Researcher: The target is an FCP1 homology domain-containing protein from Burkholderiales, possibly one domain of it, and the binder is a nanobody.

Target: MARVRLIVFDLDETLVHATEVALPCAHSFRIGPYFVYVRPFASDLIRFCASHFDMAVWSSSSERYVEIVTAELFGTSYPVAFSWAVSKCVQKVDPKSNGYVYIKDLRKALKHGYAADEIIMIDDSPEKLQRQPTRHLCLTEFTGDPCDTELLGVIERVKAMAEM

Starting binder: QVQLQESGGGLVQPGGSLRLSCAASGRTISDYSMSWFRQAPGKEREFVAVAFRLTGSTFYADSVQGRFTVSRDDAKNTVYLQMNSLKPEDTAVYYCAILELRGWGYKIKYWGQGTQVTVSS

Structure prediction before any mutation:
């Protein structure tokens, strides 16, 4: 198995939650009508990963939204190899929902110098990583709970990977 | 029935030290990651430290890094928080928690009763 070189982050329900109705806790920033809440430990995870891996963002949201949230979470301090939006996804019909699923095919990162087996994708949606399911760290959805501890598990895992 | 009981809190002057203990009953802690949280008056409960079960590593909030040390004694079914160089900002009720790994993430399974730490001159 190749050494992990790139950590790719989903945004909504993985690192942030955006809602038009304010939650009882303080929001982190605003985007238009949305209150955006950063998941507990997101900044700690990013800081740790920046010291040990390359990082990227891939969200099935619009390009403008991805740009703003990436800037808020990573700023100028934590470079990302790419920040991709829905246009990079492969759109497929999901027979269960009769809607669309947007697949994040990790092979698209090859042109940035990363083979799929060098990548870990942190994402709450298993259907989005169906083409490389063994590369998916699947988390439960974040919905704004300030006591959420989900990302502590990711921190433990990436610390162990860094020591390999 | 699982119960977590914190002890060792109290009043201390800035720069002082305290050692908190959290004794578990009804379940062995050796299967779980153990964490400390705190809640200051009028604020949200916030993470302090975790002693991970799987890797044996620890992780700390930035505000306590280098001052606090979490440790565990699985034979005594107890987790500890050594707090050094205490500041008034550390004043809070301190809670221990059992974390259960579900898939790749941790969920808080049980909360402790809490112990008050007050740092004042």
């Amino acid at each position: 198995m190749a050494r992990v070189r790139l950590i790719v982050f989903d945004l909504d329900e993985t690192l942030v939650h955006a809602t038009e109705v304010a939650l009882p806790c303080a929001h982190s920033f605003r985007i238009g009508p949305y209150f955006v809440y950063v998941r507990p430990f997101a900044s700690d995870l990013i800081r740790f990963c920046a010291s040990h891996f390359d990082m990227a963002v891939w969200s099935s949201s619009s390009e403008r939204y991805v740009e703003i949230v990436t800037a808020e979470l990573f700023g100028t301090s934590y470079p990302v190899a790419f920040s991709w939006a829905v246009s990079k996804c492969v759109q497929k019909v999901d027979p269960k929902s009769n809607g669309y699923v947007y697949i994040k095919d990790l092979r698209k990162a090859l042109k940035h110098g990363y083979a799929a087996d060098e990548i870990i994708m942190i994402d709450d949606s298993p259907e989005k990583l169906q083409r490389q399911p063994t590369r998916h760290l699947c988390l439960t959805e974040f919905t704004g709970d300030p006591c959420d501890t989900e990302l502590l598990g990711v921190i433990e895992r990436v610390k162990a990977m860094a020591e390999m | 029935q699982v119960q977590l009981q914190e002890s060792g809190g109290g009043l201390v002057q800035p720069g002082g030290s305290l050692r908190l203990s959290c004794a578990a009953s009804g379940r062995t802690i050796s299967d779980y990651s153990m964490s400390w949280f705190r809640q200051a008056p009028g604020k949200e409960r916030e993470f302090v430290a975790v002693a991970f079960r799987l890797t044996g590593s620890t992780f700390y909030a930035d505000s306590v890094q280098g001052r606090f040390t979490v440790s565990r004694d699985d034979a005594k079914n107890t987790v500890y928080l050594q707090m050094n160089s205490l500041k008034p900002e550390d004043t809070a009720v301190y809670y221990c928690a059992i974390l259960e790994l579900r898939g790749w993430g941790y969920k808080i399974k049980y909360w402790g009763q809490g112990t008050q730490v007050t740092v004042s001159s």

Where do they meet?

Modeller: Mainly along the target helix spanning T149 to K159, with the strand residues L137 and C138 and a patch around F41 and D44. Numbering is sequential along each chain and follows no antibody scheme. All structures and outcomes here are computed rather than measured, and may be mistaken.

Researcher: In the binder's CDR2, F52 rests against target L152 and E156. Is F52L likely to strengthen binding?

Modeller: Yes, likely, and it becomes the incumbent, the design the next step builds on. Leucine keeps both contacts, while binder F37 gains target C147 and binder D62 loses its salt bridge to target R47. The smaller side chain may let the nanobody settle differently.

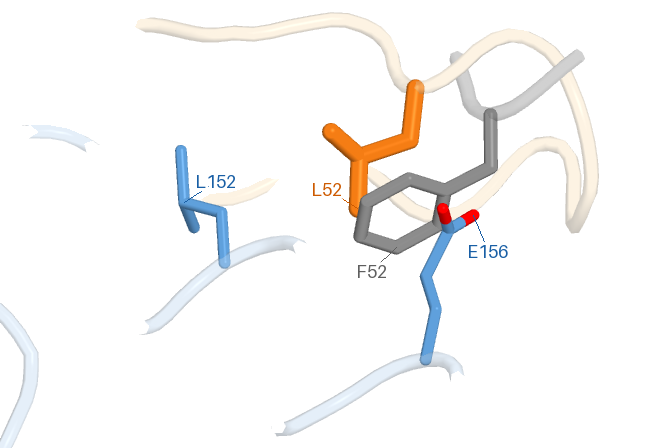
F52L beside target L152 and E156, with the old side chain gray, the new one orange and target residues blue. In every panel, a dashed line is a polar contact in that particular model; only those that persist from model to model count as bonds in the text.

Researcher: How does binding shift, if at all, when L52A shortens that leucine against target L152 and E156?

Modeller: It shifts sharply downward in the prediction, so leucine stays. Alanine touches E156 but no longer reaches L152, probably leaving a gap in the hydrophobic packing.

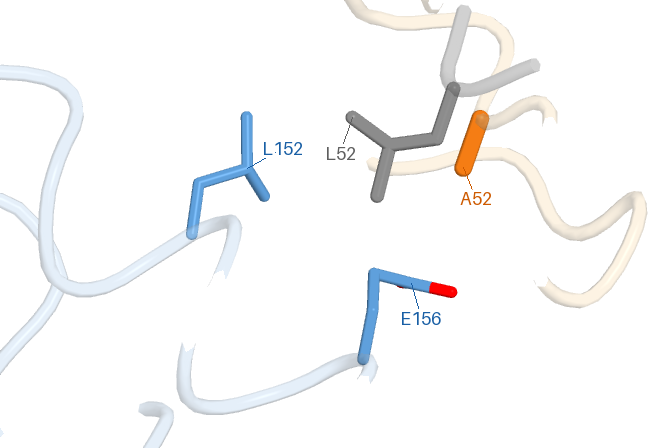
L52A beside target L152 and E156.

Researcher: Binder T55 hydrogen-bonds to target E156. In CDR3, L101 grazes target G153, while Y106 lies across target T149, L152, G153 and E156, hydrogen-bonding to the last. What happens to binding with T55I+L101I+Y106L?

Modeller: It probably improves, giving a new incumbent. I55 meets target E156 and K159, and I101 brushes target R157. L106 gives up E156 but keeps L152, G153 and the backbone hydrogen bonds to target T149 and E150. The lost hydroxyl bonds to E156 seem dispensable, though this step isolates no single replacement.

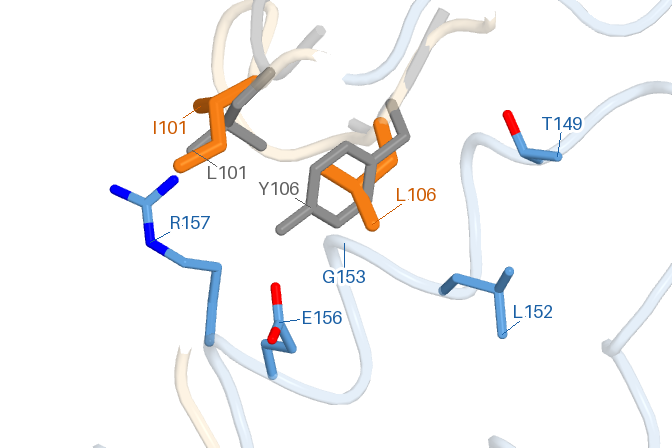
Y106L and L101I with target T149, L152, G153, E156 and R157.

Researcher: Binder I55 touches target E156 and K159. In CDR3, L99 meets target T149, and G105 skims target E150, G153 and V154. What happens to affinity with I55V+L99P+G105V?

Modeller: Predicted affinity falls steeply, and the incumbent stands. No reliable bound arrangement emerges. Proline might distort CDR3, or valine might crowd the space glycine leaves, but the causes cannot be separated.

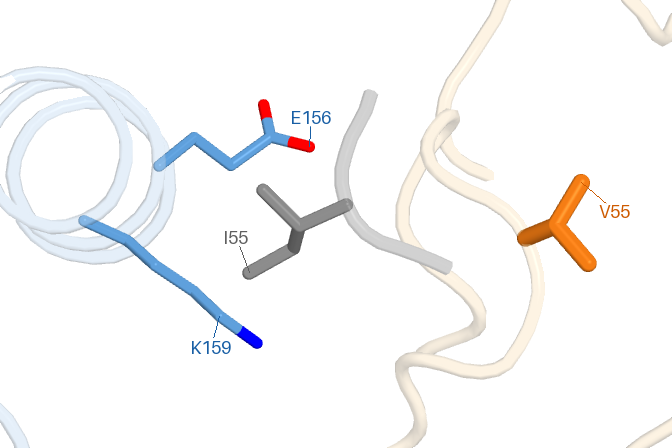
I55V laid onto the earlier pose, near target E156 and K159.

Researcher: W104 in CDR3 covers target L137, C138, R157 and M161, with a backbone hydrogen bond to V154. By your best estimate, does W104N strengthen, weaken or preserve binding?

Modeller: It strengthens it, by this estimate, and joins the incumbent. Asparagine retains L137 and the V154 bond, adding hydrogen bonds to R157 and the backbone of C138. This spot appears to reward polar partners over broad aromatic coverage.

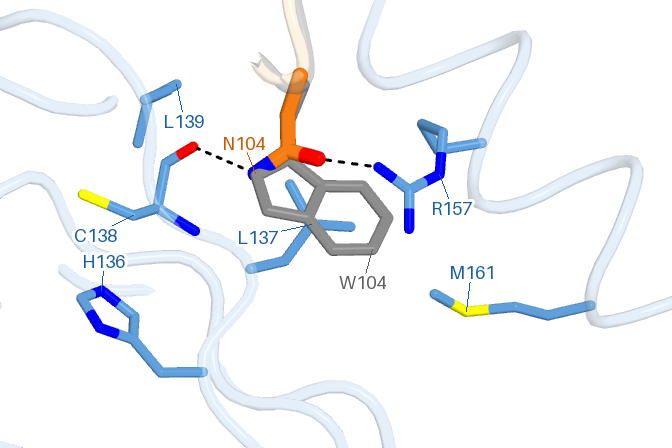
W104N among target L137, C138, R157 and M161.

Researcher: Binder N104 makes those bonds, L52 contacts target L152 and E156, and binder R53 only just reaches E156. Does L52F+R53E+N104W strengthen the hold?

Modeller: No, modelled binding gets much weaker, so none is kept. Contacts at 52 and 53 are similar, but tryptophan loses asparagine's hydrogen bonds, and the framework leaves target C147. Those losses may contribute, as may placing a negative charge near E156.

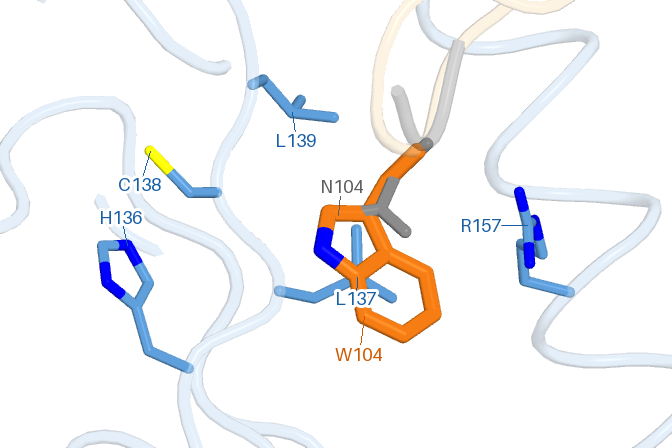
N104W among target L137, C138 and R157.

Researcher: S57 in CDR2 lightly touches target K159. Is S57D likely to strengthen binding?

Modeller: No, it is probably neutral, and serine stays. Aspartate forms a salt bridge with K159, but the cost of drawing both charges away from water may cancel the benefit.

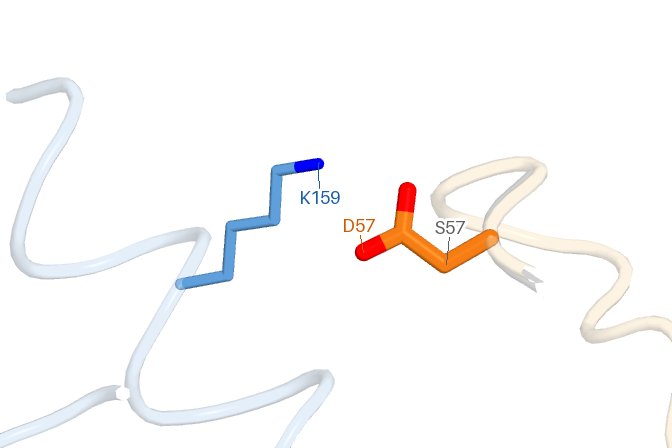
S57D beside target K159.

Researcher: Binder I55 leans on target E156 and K159. How does binding shift, if at all, with I55T?

Modeller: It hardly shifts in the prediction, and the incumbent keeps isoleucine. Threonine holds both contacts and adds hydrogen bonds to E156, so polar bonding and hydrophobic packing may trade evenly here. That suggests the earlier triple gain owed more to L101I or Y106L.

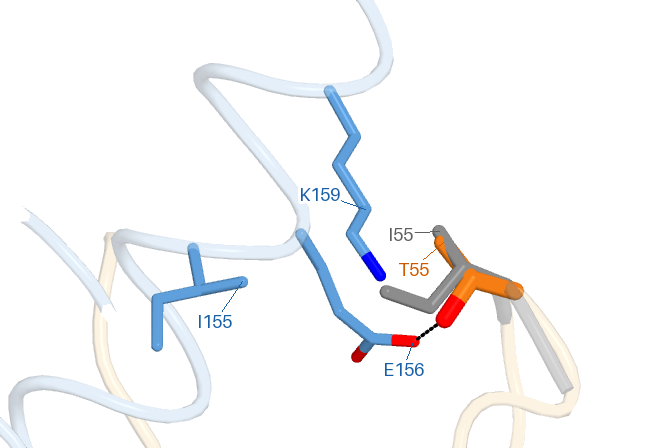
I55T near target I155, E156 and K159.

Researcher: S33 in CDR1 grazes target E156. What happens to binding when the binder carries S33K?

Modeller: It probably deteriorates badly, so serine remains. Lysine makes a salt bridge with E156, but binder L54 loses its backbone hydrogen bond to that residue, and binder I55 its packing there. The long side chain seems to displace more useful interactions.

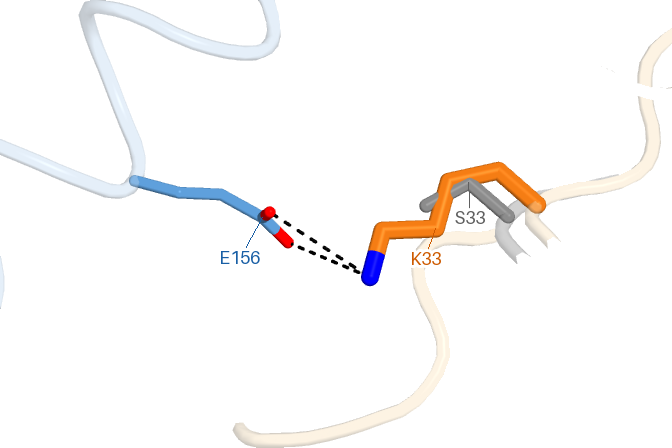
S33K beside target E156.

Researcher: Binder L52 and L106 both touch target L152, while binder N104 bonds to target C138, V154 and R157. What happens to affinity with L52A+N104E+L106F?

Modeller: Expected affinity drops greatly, leaving the incumbent in place. The complex is too uncertain to read contacts from. L52A was already damaging alone, so this says little about glutamate at 104.

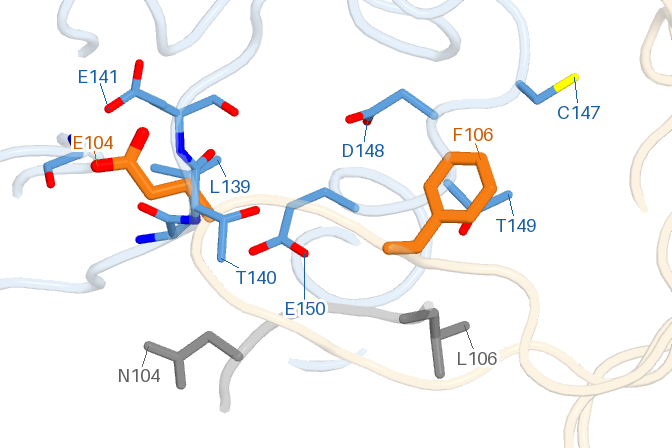
L106F and N104E laid onto the earlier pose, near target L139, T140, T149 and E150.

Researcher: Besides those hydrogen bonds, binder N104 contacts target L137. Would you estimate that N104F strengthens, weakens or preserves binding?

Modeller: It weakens it, by this estimate, and asparagine is retained. Phenylalanine lies against target L137, C138 and R157 and keeps the V154 backbone bond. Its ring cannot supply the other hydrogen bonds, which likely explains why it, like tryptophan, trails asparagine.

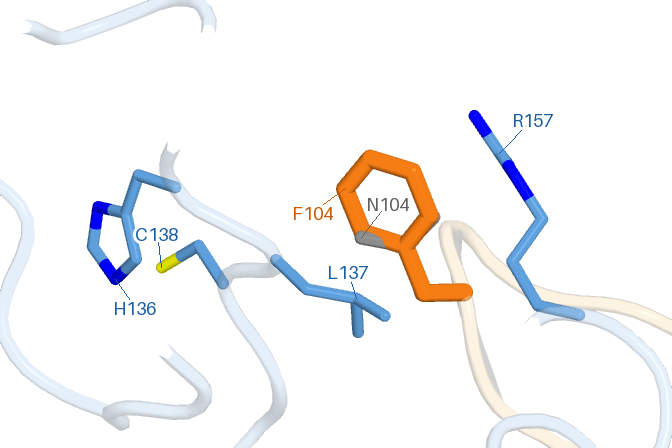
N104F among target H136, L137, C138 and R157.

Researcher: Binder L106 sits on target L152 and G153, its backbone bonded to T149 and E150. Does L106F strengthen the hold?

Modeller: No, computed binding gets far weaker, so leucine stays. Phenylalanine keeps those interactions and adds packing against target T149 and E156, so the contacts do not explain the loss. A rigid ring may fit less comfortably against the helix.

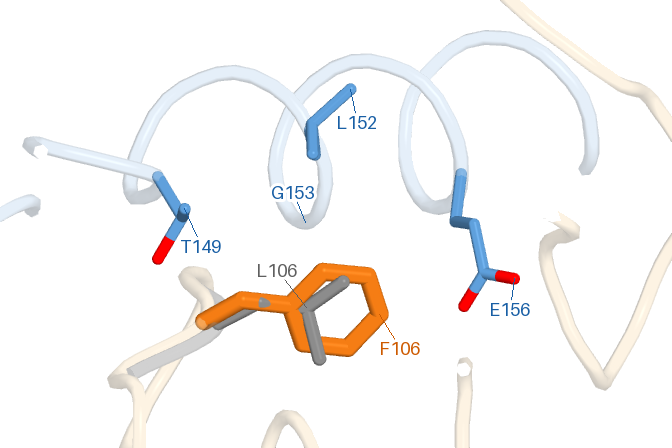
L106F against target T149, L152, G153 and E156.

Researcher: F59 in CDR2 meets target D44, L152 and I155. Binder G105 skims the helix, beside L106 on target L152 and G153. Is F59E+G105A+L106W likely to strengthen binding?

Modeller: No, it probably weakens it greatly, and the incumbent is unchanged. Without a dependable complex, I can only suspect the charge beside hydrophobic residues, or the extra bulk against the helix.

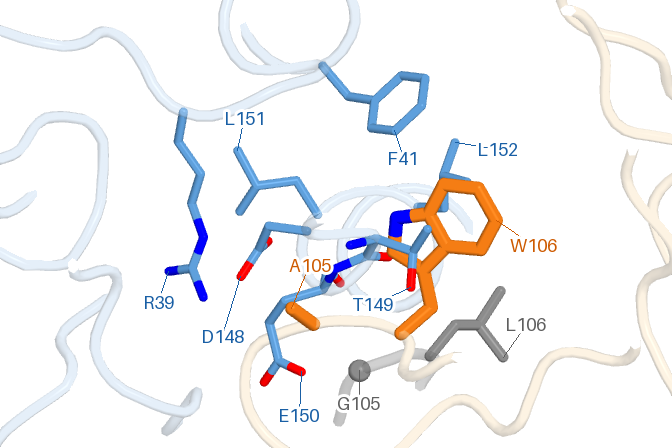
L106W and G105A laid onto the earlier pose, near target F41, T149, E150 and L152.

Researcher: Binder L52 and L106 share target L152, and binder N104 links target C138 and R157. How does binding shift, if at all, with L52F+N104W+L106Y?

Modeller: It shifts far downward in the prediction, and the incumbent holds. No trustworthy placement emerges, even though all three aromatics were in the starting binder. That fits a preference for the smaller residues without showing which matters most.

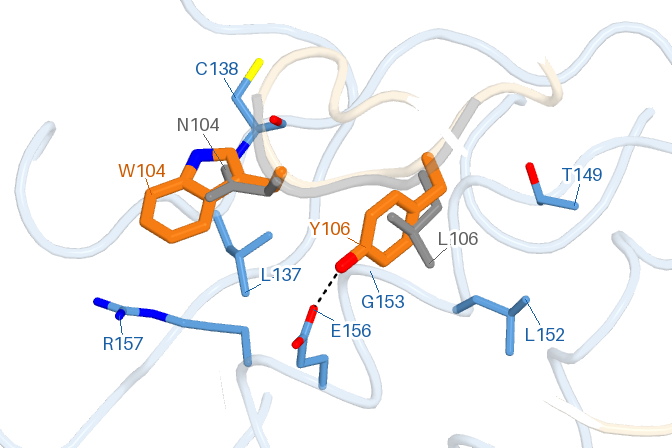
N104W and L106Y with target L137, C138, L152, G153 and R157.

Researcher: Binder I55 contacts target E156 and K159, L99 rests on target T149, and N104 bonds to target C138 and R157. What happens to binding with I55N+L99M+N104T?

Modeller: It probably deteriorates severely, and none is carried forward. Threonine might miss asparagine's partners, but the binder cannot be placed reliably, and the other replacements could also be responsible.

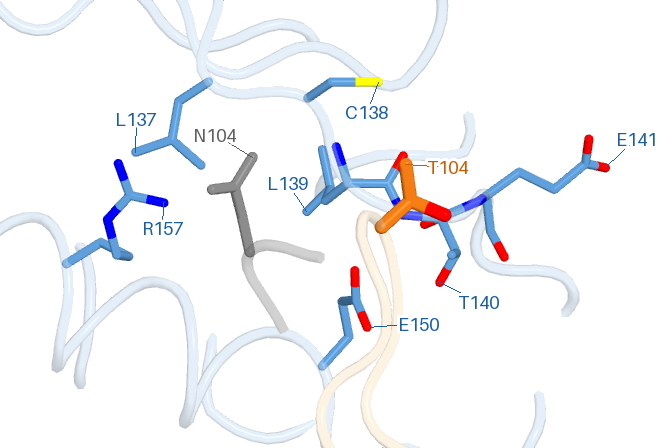
N104T laid onto the earlier pose, near target L137, C138 and R157.

Researcher: Which design is best overall?

Modeller: The one carrying F52L+T55I+L101I+W104N+Y106L. It is predicted to bind far better than the start, with a confidently modelled interface.

Final binder: QVQLQESGGGLVQPGGSLRLSCAASGRTISDYSMSWFRQAPGKEREFVAVALRLIGSTFYADSVQGRFTVSRDDAKNTVYLQMNSLKPEDTAVYYCAILEIRGNGLKIKYWGQGTQVTVSS

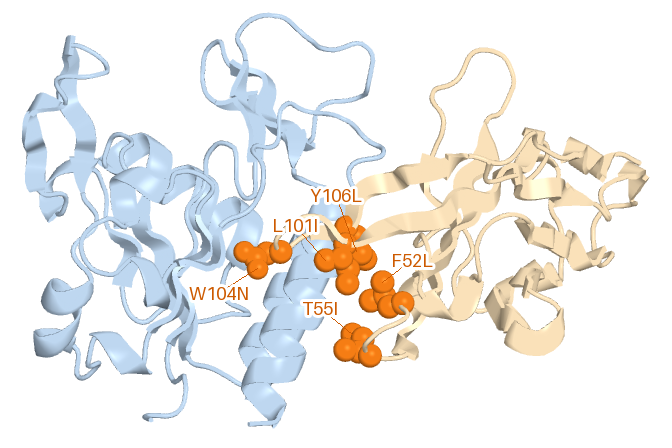
The whole final complex, with the target pale blue, the binder pale orange and side chains that differ from the start as orange spheres.

Researcher: What does this target want from a binder?

Modeller: The predictions favor hydrophobic cover for target L152, supplied by binder V50, L52, F59 and L106. Leucine beats phenylalanine at both 52 and 106, and alanine appears too short at 52. At 104 they favor asparagine, whose small amide can link the target's strand and helix through C138 and R157.

Around that core, the modelled interface has backbone hydrogen bonds from binder L54, N104 and L106, a salt bridge from binder K107 to target E150, and framework contacts with target F41 and C147. Binder position 55 accepts isoleucine or threonine, and 57 serine or aspartate.

The predictions argue against aromatic rings at 52, 104 and 106, and against lysine at 33. Replacements at 59, 99 and 105 fared poorly only in combinations, so their individual effects remain open. Neither salt bridge added to target K159 or E156 improves predicted binding, so preserving close fit and existing hydrogen bonds looks more useful here than adding charge pairs.